The starting design is an antibody Fv, modelled against a DUF4377 domain-containing protein from Winogradskyella.

Target sequence: MKALFIAIFVGFSLLQEPEVFTLEATFIEYEDETFYFEDKDEKQYAFSSQNEVSKNQFDLTKGDFANKKFKIKYVVETEMDDDDEEYEVFKIISLELLK

Starting design: VH: DVQLKQSGPGLVQPSQSLSITCTVSGFSLSKVDMHWVRQSPGKGLEWLGVINHAGKTYYNAAFISRLTISKDNSKSQVFFKMNSLQANDTGIYYCGRSDSDYAIYYWGQGTSVTVSS VL: DIQMTQTTSSLSASLGDRVTISCRASQDVREFLNWYQQKPDGTVKLLIYYTDILNSGVPSRFSGSGSGTDYSLTISNLEQEDIATYFCQQSVKVPFTFGGGTKLEIK

Predicted starting complex, target first:
Amino acid sequence: MKALFIAIFVGFSLLQEPEVFTLEATFIEYEDETFYFEDKDEKQYAFSSQNEVSKNQFDLTKGDFANKKFKIKYVVETEMDDDDEEYEVFKIISLELLK
Amino acid sequence: DVQLKQSGPGLVQPSQSLSITCTVSGFSLSKVDMHWVRQSPGKGLEWLGVINHAGKTYYNAAFISRLTISKDNSKSQVFFKMNSLQANDTGIYYCGRSDSDYAIYYWGQGTSVTVSS
Amino acid sequence: DIQMTQTTSSLSASLGDRVTISCRASQDVREFLNWYQQKPDGTVKLLIYYTDILNSGVPSRFSGSGSGTDYSLTISNLEQEDIATYFCQQSVKVPFTFGGGTKLEIK
């Protein structure tokens, strides 16, 4: 029988290893601090932010990019809500405008 | 414009504590991650730790027993405190800003720290 | 800890040259590889993140490539302002370690 108990330490934090995901999708709208995209199969994606580089190239908050298709690179991070429950957020780190 | 301005002492006696304040402008500390990195002749660039947008801290294990990183979002200040300095802690200490990708987009001007007898 | 190795510590080149700086990781960093430029006055700038994405305002003569454990920074038309020390850094796993740097000088 394997008895494993990793010490739980007050103030100890573990940073999960990151991963980058790629998506081709059409920008729909920015609403309620959320960036909405839709892929070719009509699946919707909601992003919470753009990094500085992607915003400098294509500031999606300005509203002029509706119905433009992008190649998107993004990360998924875990955040905490007001009830200390974890949820995932999707954050854009690169945008490339497609035809 | 984004700015990171560092303060703190330049000369520290052995066994003393080092405190550096990084005062930022042009962005909100609640939206970014703030790193500390030092540079020394013997060890080059060393990553020391980060305080993320939510206030959680992650440290280089080699420093965790004597390093504290904290911030005050309302004052736009990040605080670095390292205890028990020795001669090999001599170097230049930087604060730096990253987004969710942990690339450090902006660096402070650096704080030169000399630990002498 | 992931060790980052820049085998070439110093490099001399002529204006207009194409220069390649190498960086090797002790284990797979899954393209979480950043490049920084430190000018002689000590100022540090991010050039490239996630292997090949240029930071805002970085000239297009800079490019990055690589995968797994082997990564490169290329400068395709060396200019006087490129006199600096170049550092790689992995950002996959804490501590986010740096390479030893490559100092670039112009003949």
């Amino acid at each position: 029988m394997k008895a494993l108990f990793i010490a739980i330490f007050v103030g100890f934090s573990l940073l999960q290893e990151p991963e980058v995901f790629t998506l081709e999708a059409t920008f729909i709208e920015y609403e309620d601090e959320t960036f909405y995209f839709e892929d070719k199969d009509e699946k919707q994606y909601a992003f919470s932010s753009q990094n500085e580089v992607s915003k400098n190239q294509f500031d999606l908050t300005k509203g002029d990019f509706a119905n433009k298709k992008f190649k998107i690179k993004y990360v998924v991070e875990t955040e905490m809500d007001d009830d200390d429950e974890e949820y995932e957020v999707f954050k854009i780190i690169s945008l490339e405008l497609l035809k | 414009d984004v700015q990171l301005k560092q303060s703190g002492p330049g000369l520290v006696q052995p066994s003393q504590s080092l405190s550096i304040t990084c005062t930022v402008s042009g962005f909100s500390l609640s939206k970014v991650d703030m790193h500390w990195v030092r540079q020394s002749p013997g060890k080059g660039l060393e990553w020391l730790g980060v305080i993320n947008h939510a206030g959680k801290t992650y440290y280089n294990a080699a420093f965790i027993s004597r390093l504290t990183i904290s911030k005050d979002n309302s004052k736009s200040q990040v605080f670095f405190k390292m205890n028990s300095l020795q001669a090999n802690d001599t170097g230049i200490y930087y604060c730096g800003r990253s987004d969710s990708d942990y690339a450090i987009y902006y660096w402070g001007q650096g704080t030169s720290v000399t630990v002498s007898s | 800890d992931i060790q980052m190795t820049q085998t070439t510590s110093s490099l001399s080149a002529s204006l207009g040259d194409r220069v390649t700086i190498s960086c090797r990781a002790s284990q797979d960093v899954r393209e979480f590889l950043n490049w920084y430029q430190q000018k002689p006055d000590g100022t540090v700038k991010l050039l490239i993140y996630y292997t090949d994405i240029l930071n805002s305002g970085v000239p297009s003569r800079f490019s990055g490539s690589g995968s797994g454990t082997d990564y490169s920074l290329t400068i395709s038309n060396l200019e006087q302002e490129d006199i600096a020390t170049y550092f790689c850094q992995q950002s996959v796993k804490v501590p986010f370690t740096f390479g030893g740097g490559t100092k670039l000088e112009i003949k």

Residues are numbered sequentially along each chain. Heavy-chain CDR-H3 lies against the target's N51, helix residues E52 and V53, and strand residues E77, K91 and I93. Light-chain CDR-L1, CDR-L2 and CDR-L3, together with CDR-H2, cover the target loop from S13 to V20.

All structures and effects here come from computation, not from experiment. Each trial mutates the template, meaning the best design so far, and is compared with it.

## Trial 1: heavy-chain S100L

Problem: Is the heavy-chain S100L variant a weaker or stronger predicted partner for the target?

Solution: Weaker, it appears. In CDR-H3, serine hydrogen-bonds to target E77 and packs against K91. Leucine rests on target V75 and E77 instead, giving up both serine contacts. Its bulk may suit this spot poorly.

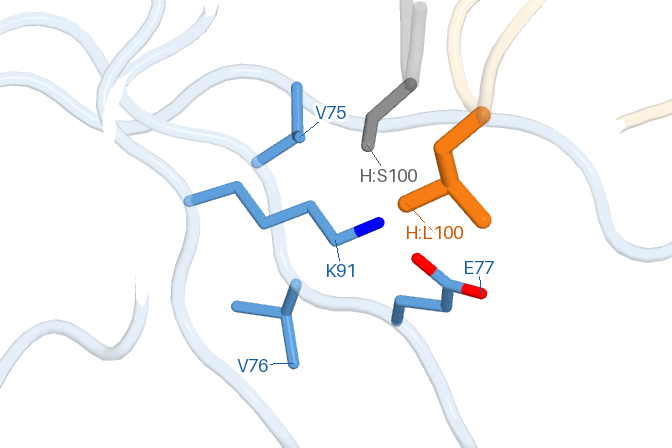
Heavy-chain S100L near target V75, E77 and K91, with the old side chain gray, the new one orange and target residues blue. These views use one predicted model apiece and draw its polar contacts as dashes; the text goes by what most predictions agree on, which may be fewer bonds.

## Trial 2: light-chain Y49W

Problem: Can the light-chain Y49W variant out-bind the template in the model?

Solution: No, it falls far short. This framework tyrosine lies against target V53 and hydrogen-bonds to N51 and the backbone of I93. With tryptophan, the complex cannot be placed reliably. The larger ring lacks a hydroxyl and probably cannot reproduce that fit.

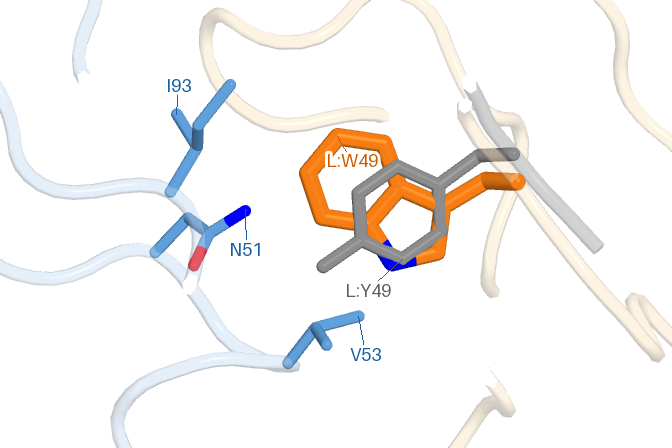
Light-chain Y49W with target N51, V53 and I93.

## Trial 3: light-chain Y50M

Problem: Would light-chain Y50M hurt the binder's predicted grip on the target?

Solution: Yes, it would weaken it. Tyrosine and methionine at this CDR-L2 position both touch target V20, so the contacts alone do not explain the loss. A rigid, flat ring may cover the valine better than a flexible chain.

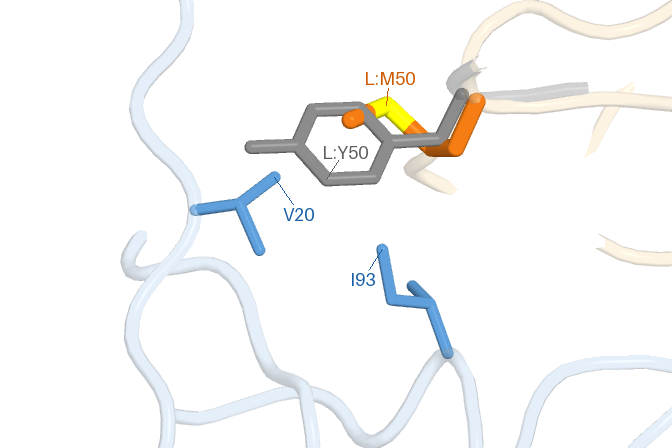
Light-chain Y50M with target V20 and I93.

## Trial 4: light-chain F32R

Problem: Evaluate the effect of light-chain F32R on predicted affinity.

Solution: It decreases sharply. The CDR-L1 phenylalanine sits against target P18, E19 and V20, whereas the arginine variant yields no dependable binding arrangement. Despite the glutamate, this patch seems to call for a broad nonpolar face more than a positive charge.

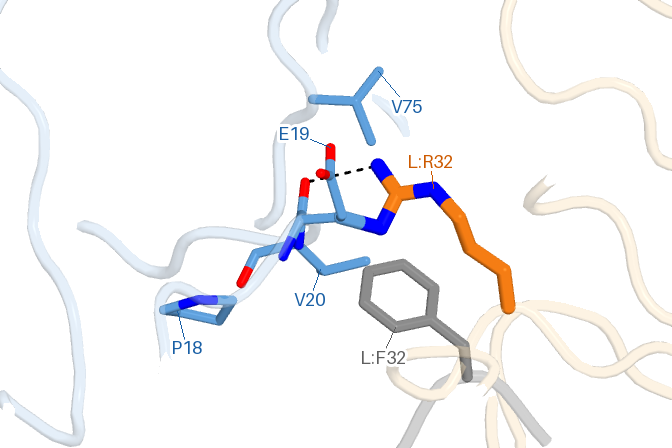
Light-chain F32R with target P18, E19, V20 and V75.

## Trial 5: light-chain S56W

Problem: Does light-chain S56W make a weaker or stronger partner in the model?

Solution: Apparently neither. The CDR-L2 serine touches and hydrogen-bonds to target N56. Tryptophan loses the bond but spreads over N56 and Q57, and the added surface may offset the loss. The template keeps serine.

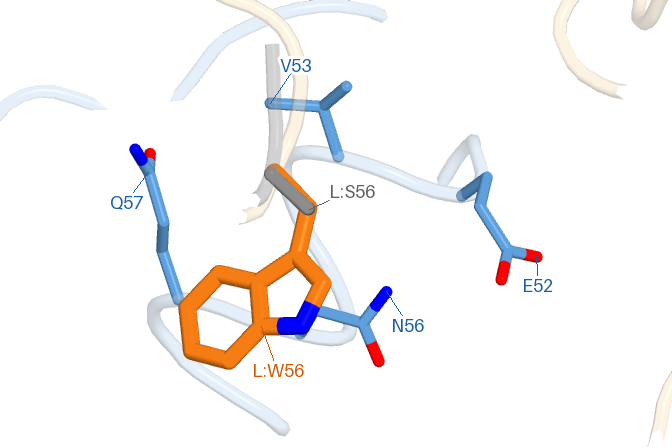
Light-chain S56W with target E52, V53, N56 and Q57.

## Trial 6: light-chain I53K

Problem: Is the light-chain I53K variant predicted to out-bind the template?

Solution: No, it falls short. The CDR-L2 isoleucine only grazes target K73 and S94. Lysine lies against K73, and elsewhere light-chain K93 gains a salt bridge to target E17. Pairing like charges may carry a cost, as may losing the branched nonpolar side chain.

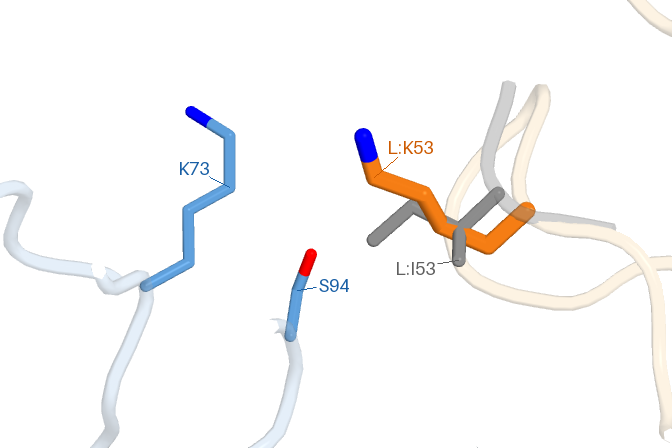
Light-chain I53K with target K73 and S94.

## Trial 7: light-chain I53K and N55T

Problem: Would light-chain I53K and N55T together hurt the modelled grip?

Solution: Yes, severely. In the template, light-chain I53 brushes target K73 and S94, and its CDR-L2 neighbour N55 brushes target V53. The double variant has no trustworthy pose. It fares worse than I53K alone, suggesting that N55T adds harm in this background, though such faint contacts do not show why.

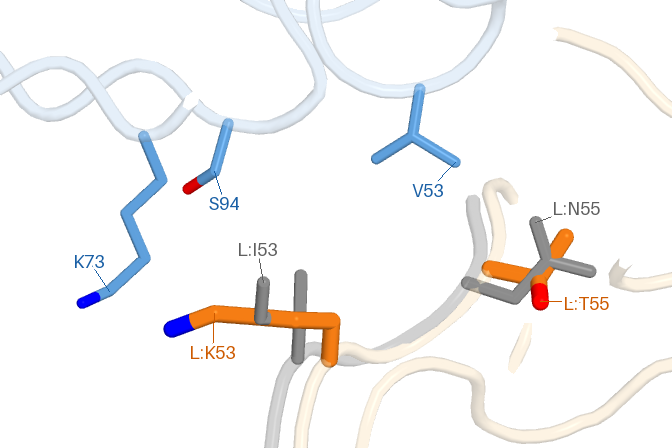
Light-chain I53K and N55T with target V53, K73 and S94.

## Trial 8: light-chain R30L

Problem: Evaluate how light-chain R30L affects computed affinity.

Solution: It decreases. The CDR-L1 arginine forms a salt bridge with target E17 and a hydrogen bond to the backbone of P18. Leucine can make neither and hardly reaches those residues, which probably accounts for the drop.

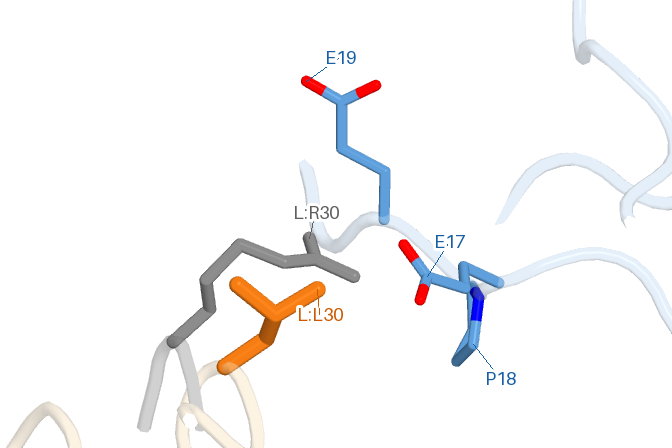
Light-chain R30L with target E17, P18 and E19.

## Trial 9: light-chain Y50I

Problem: Is the light-chain Y50I variant expected to be a weaker or stronger partner?

Solution: Weaker, it appears. Isoleucine keeps tyrosine's contact with target V20 and adds I93. Light-chain D52 also gains a salt bridge to target K73, and light-chain I53 settles against target S94. These gains leave the decline unexplained, but together with Y50M it suggests that the tyrosine ring itself matters.

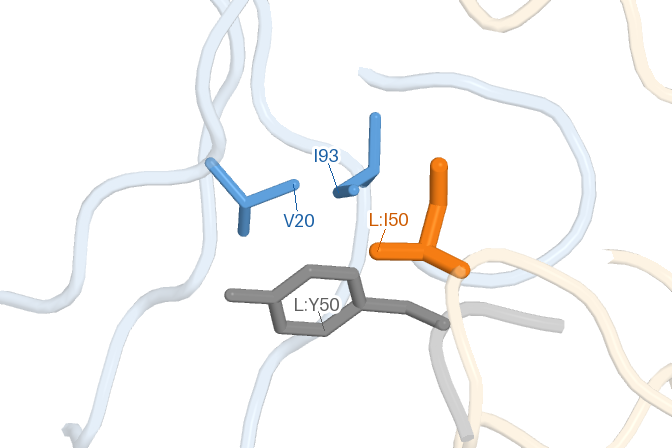
Light-chain Y50I with target V20 and I93.

## Trial 10: light-chain I53S

Problem: Can the light-chain I53S variant beat the template's predicted binding?

Solution: No, it falls short. Serine, like isoleucine, only skims target K73 and S94, while light-chain D52 gains a salt bridge to K73. The contacts offer no clear cause. Since uncharged serine loses as lysine does, isoleucine's shape or nonpolar character may be what counts.

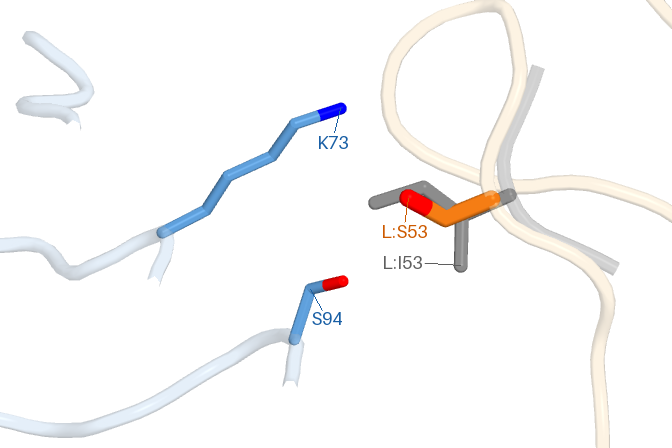
Light-chain I53S with target K73 and S94.

## Trial 11: light-chain F32L

Problem: Would light-chain F32L loosen the binder's computed hold on the target?

Solution: Yes, it would. Leucine retains target P18 but loses phenylalanine's contacts with E19 and V20. It does less harm than arginine, which suggests that nonpolar character helps but the ring is needed to span the patch.

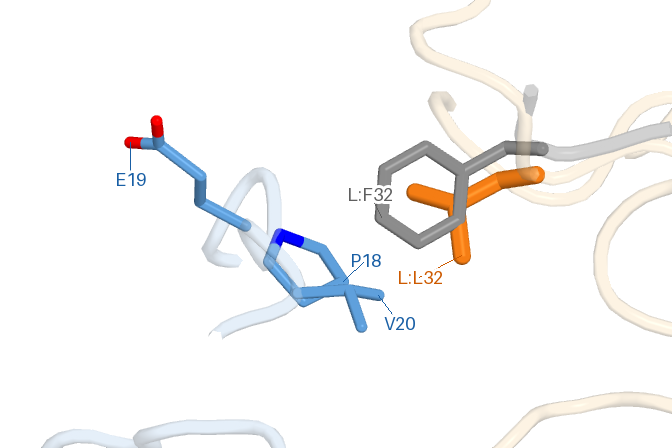
Light-chain F32L with target P18, E19 and V20.

## Trial 12: light-chain R30V

Problem: Evaluate the effect of light-chain R30V on modelled affinity.

Solution: It decreases. Arginine's bonds to target E17 and the P18 backbone disappear, and valine makes no lasting contact. Light-chain V92 now touches target P18, evidently without making up the difference. As with leucine, the missing reach and charge are the likely cause.

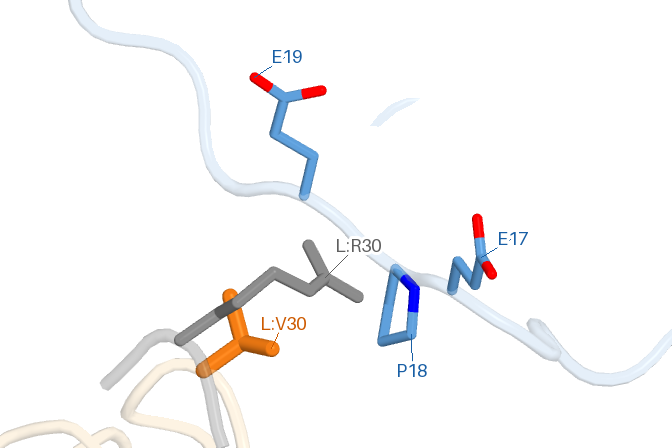
Light-chain R30V with target E17, P18 and E19.

## Trial 13: heavy-chain Y58E

Problem: Is the heavy-chain Y58E variant a weaker or stronger predicted partner?

Solution: Stronger, it appears. The CDR-H2 tyrosine lies along target S13, L14 and L15, while glutamate touches only L15. No new salt bridge or hydrogen bond appears, so the contacts do not account for the gain. Y58E enters the template.

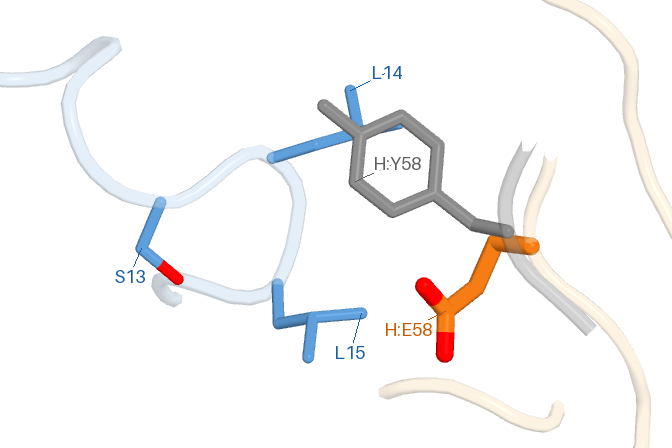
Heavy-chain Y58E with target S13, L14 and L15.

## Trial 14: heavy-chain D33Y

Problem: Can the heavy-chain D33Y variant out-bind the template in the model?

Solution: Yes, it can. The CDR-H1 aspartate has no consistent target contact. Tyrosine reaches the strands and hydrogen-bonds to target E77 and K91, and heavy-chain E58 gains contact with target L14. A hydroxyl can both donate and accept hydrogen bonds, which plausibly suits this acid and base pair. Removing a negative charge near E77 may also help. D33Y joins Y58E in the template.

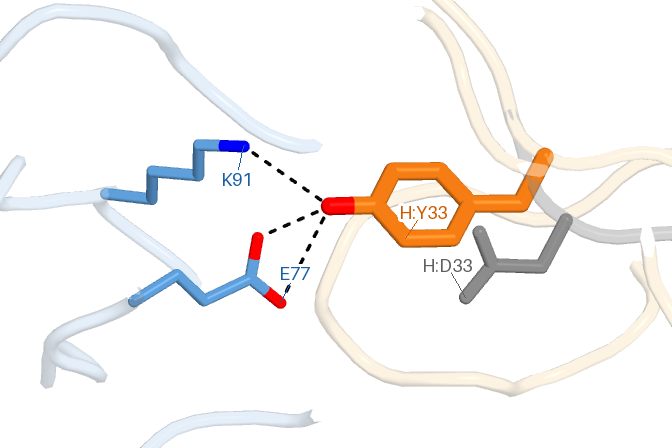
Heavy-chain D33Y with target E77 and K91.

## Trial 15: heavy-chain D99S

Problem: Would heavy-chain D99S hurt the binder's predicted grip?

Solution: Yes, it would weaken it. The CDR-H3 aspartate rests on target N51 and hydrogen-bonds to the backbone of E52, despite lying near that residue's negative charge. Serine bonds to target E77 instead, and the binder shifts.

Heavy-chain S30, K31 and H53 now touch target M80, E79 and T78, respectively. However, heavy-chain Y33 and H53 lose their hydrogen bonds to target E77 and E79, and heavy-chain K56 leaves target L14. The aspartate seems to hold the binder in register, which may outweigh the repulsion.

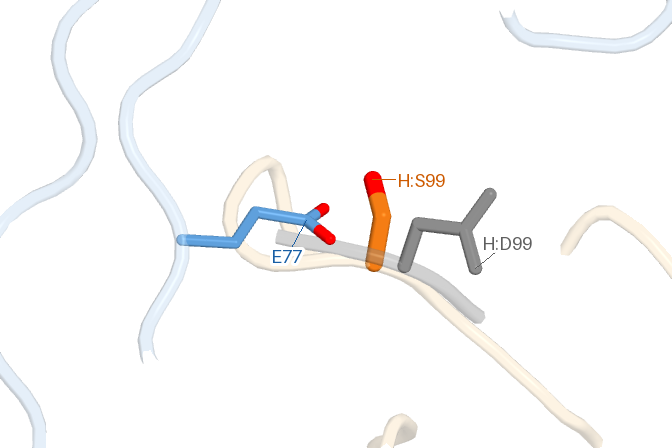
Heavy-chain D99S with target E77, the old binder laid onto the new pose.

## Trial 16: heavy-chain D99H

Problem: Evaluate the effect of heavy-chain D99H on computed affinity.

Solution: It decreases greatly. The aspartate's contacts with target N51 and E52 vanish, and the binder adopts a different pose with histidine against target Y87. Both replacements move the binder, supporting an anchoring role for aspartate.

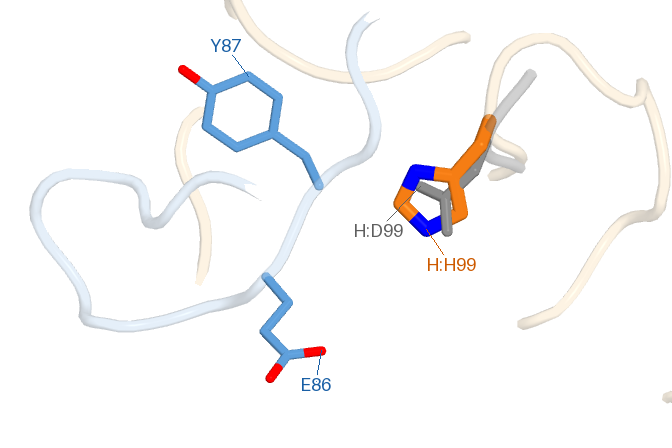
Heavy-chain D99H with target E86 and Y87, the old binder laid onto the new pose.

## Trial 17: heavy-chain S100A and Y102R

Problem: Do heavy-chain S100A and Y102R together make a weaker or stronger partner in the model?

Solution: Stronger, it appears. Both lie in CDR-H3. In the current template, heavy-chain S100 simply packs against target K91, and alanine does the same. Heavy-chain Y102 scarcely meets target E77, whereas arginine hydrogen-bonds to the backbone of target Q16 and lies against P18. Its long, donor-rich side chain plausibly suits that loop, but neither mutation is tested alone, so the credit belongs to the pair. Both are kept.

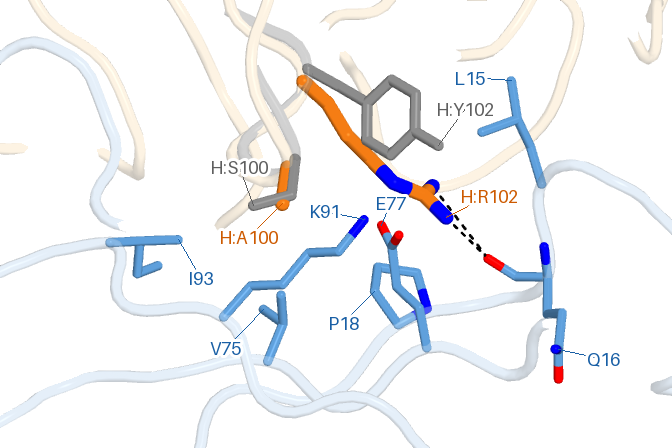
Heavy-chain S100A and Y102R with target Q16, P18, E77 and K91.

## The final design

The best design carries heavy-chain D33Y, Y58E, S100A and Y102R, with the light chain unchanged. It is predicted to bind far better than the starting design, and its interface is modelled with confidence.

Final design: VH: DVQLKQSGPGLVQPSQSLSITCTVSGFSLSKVYMHWVRQSPGKGLEWLGVINHAGKTEYNAAFISRLTISKDNSKSQVFFKMNSLQANDTGIYYCGRSDADRAIYYWGQGTSVTVSS VL: DIQMTQTTSSLSASLGDRVTISCRASQDVREFLNWYQQKPDGTVKLLIYYTDILNSGVPSRFSGSGSGTDYSLTISNLEQEDIATYFCQQSVKVPFTFGGGTKLEIK

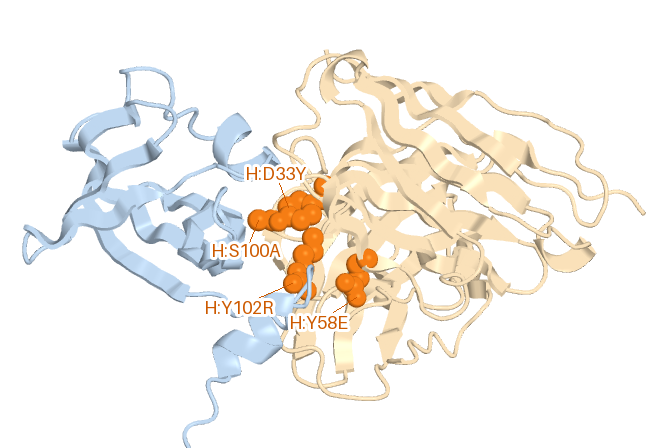
The whole final complex, with the target pale blue, the binder pale orange and side chains that differ from the start as orange spheres.

## What this target wants

Along the target loop from L15 to V20, the predictions favor aromatic cover beside long, positive side chains. Light-chain F32 and Y50 supply the rings, and light-chain R30 pairs with target E17. Heavy-chain R102 reaches the loop's backbone, while light-chain V94 and F96 rest on target L15. Heavy-chain position 58 does better as glutamate than tyrosine, for unclear reasons.

Around target N51, E52 and V53, they favor keeping the polar network, especially light-chain Y49 and heavy-chain D99. Heavy-chain R97, D101, Y105 and Y106 also bond here, although no trial tests them. At target E77 and K91, they favor a hydrogen-bonding tyrosine at heavy-chain 33 and a small residue at heavy-chain 100.

The predictions argue against enlarging light-chain Y49, replacing light-chain F32 or Y50 with non-aromatic residues, making light-chain R30 nonpolar, or making light-chain I53 polar. They also argue against swapping heavy-chain D99 merely to relieve a like-charge pairing, since both replacements cost the binder its pose.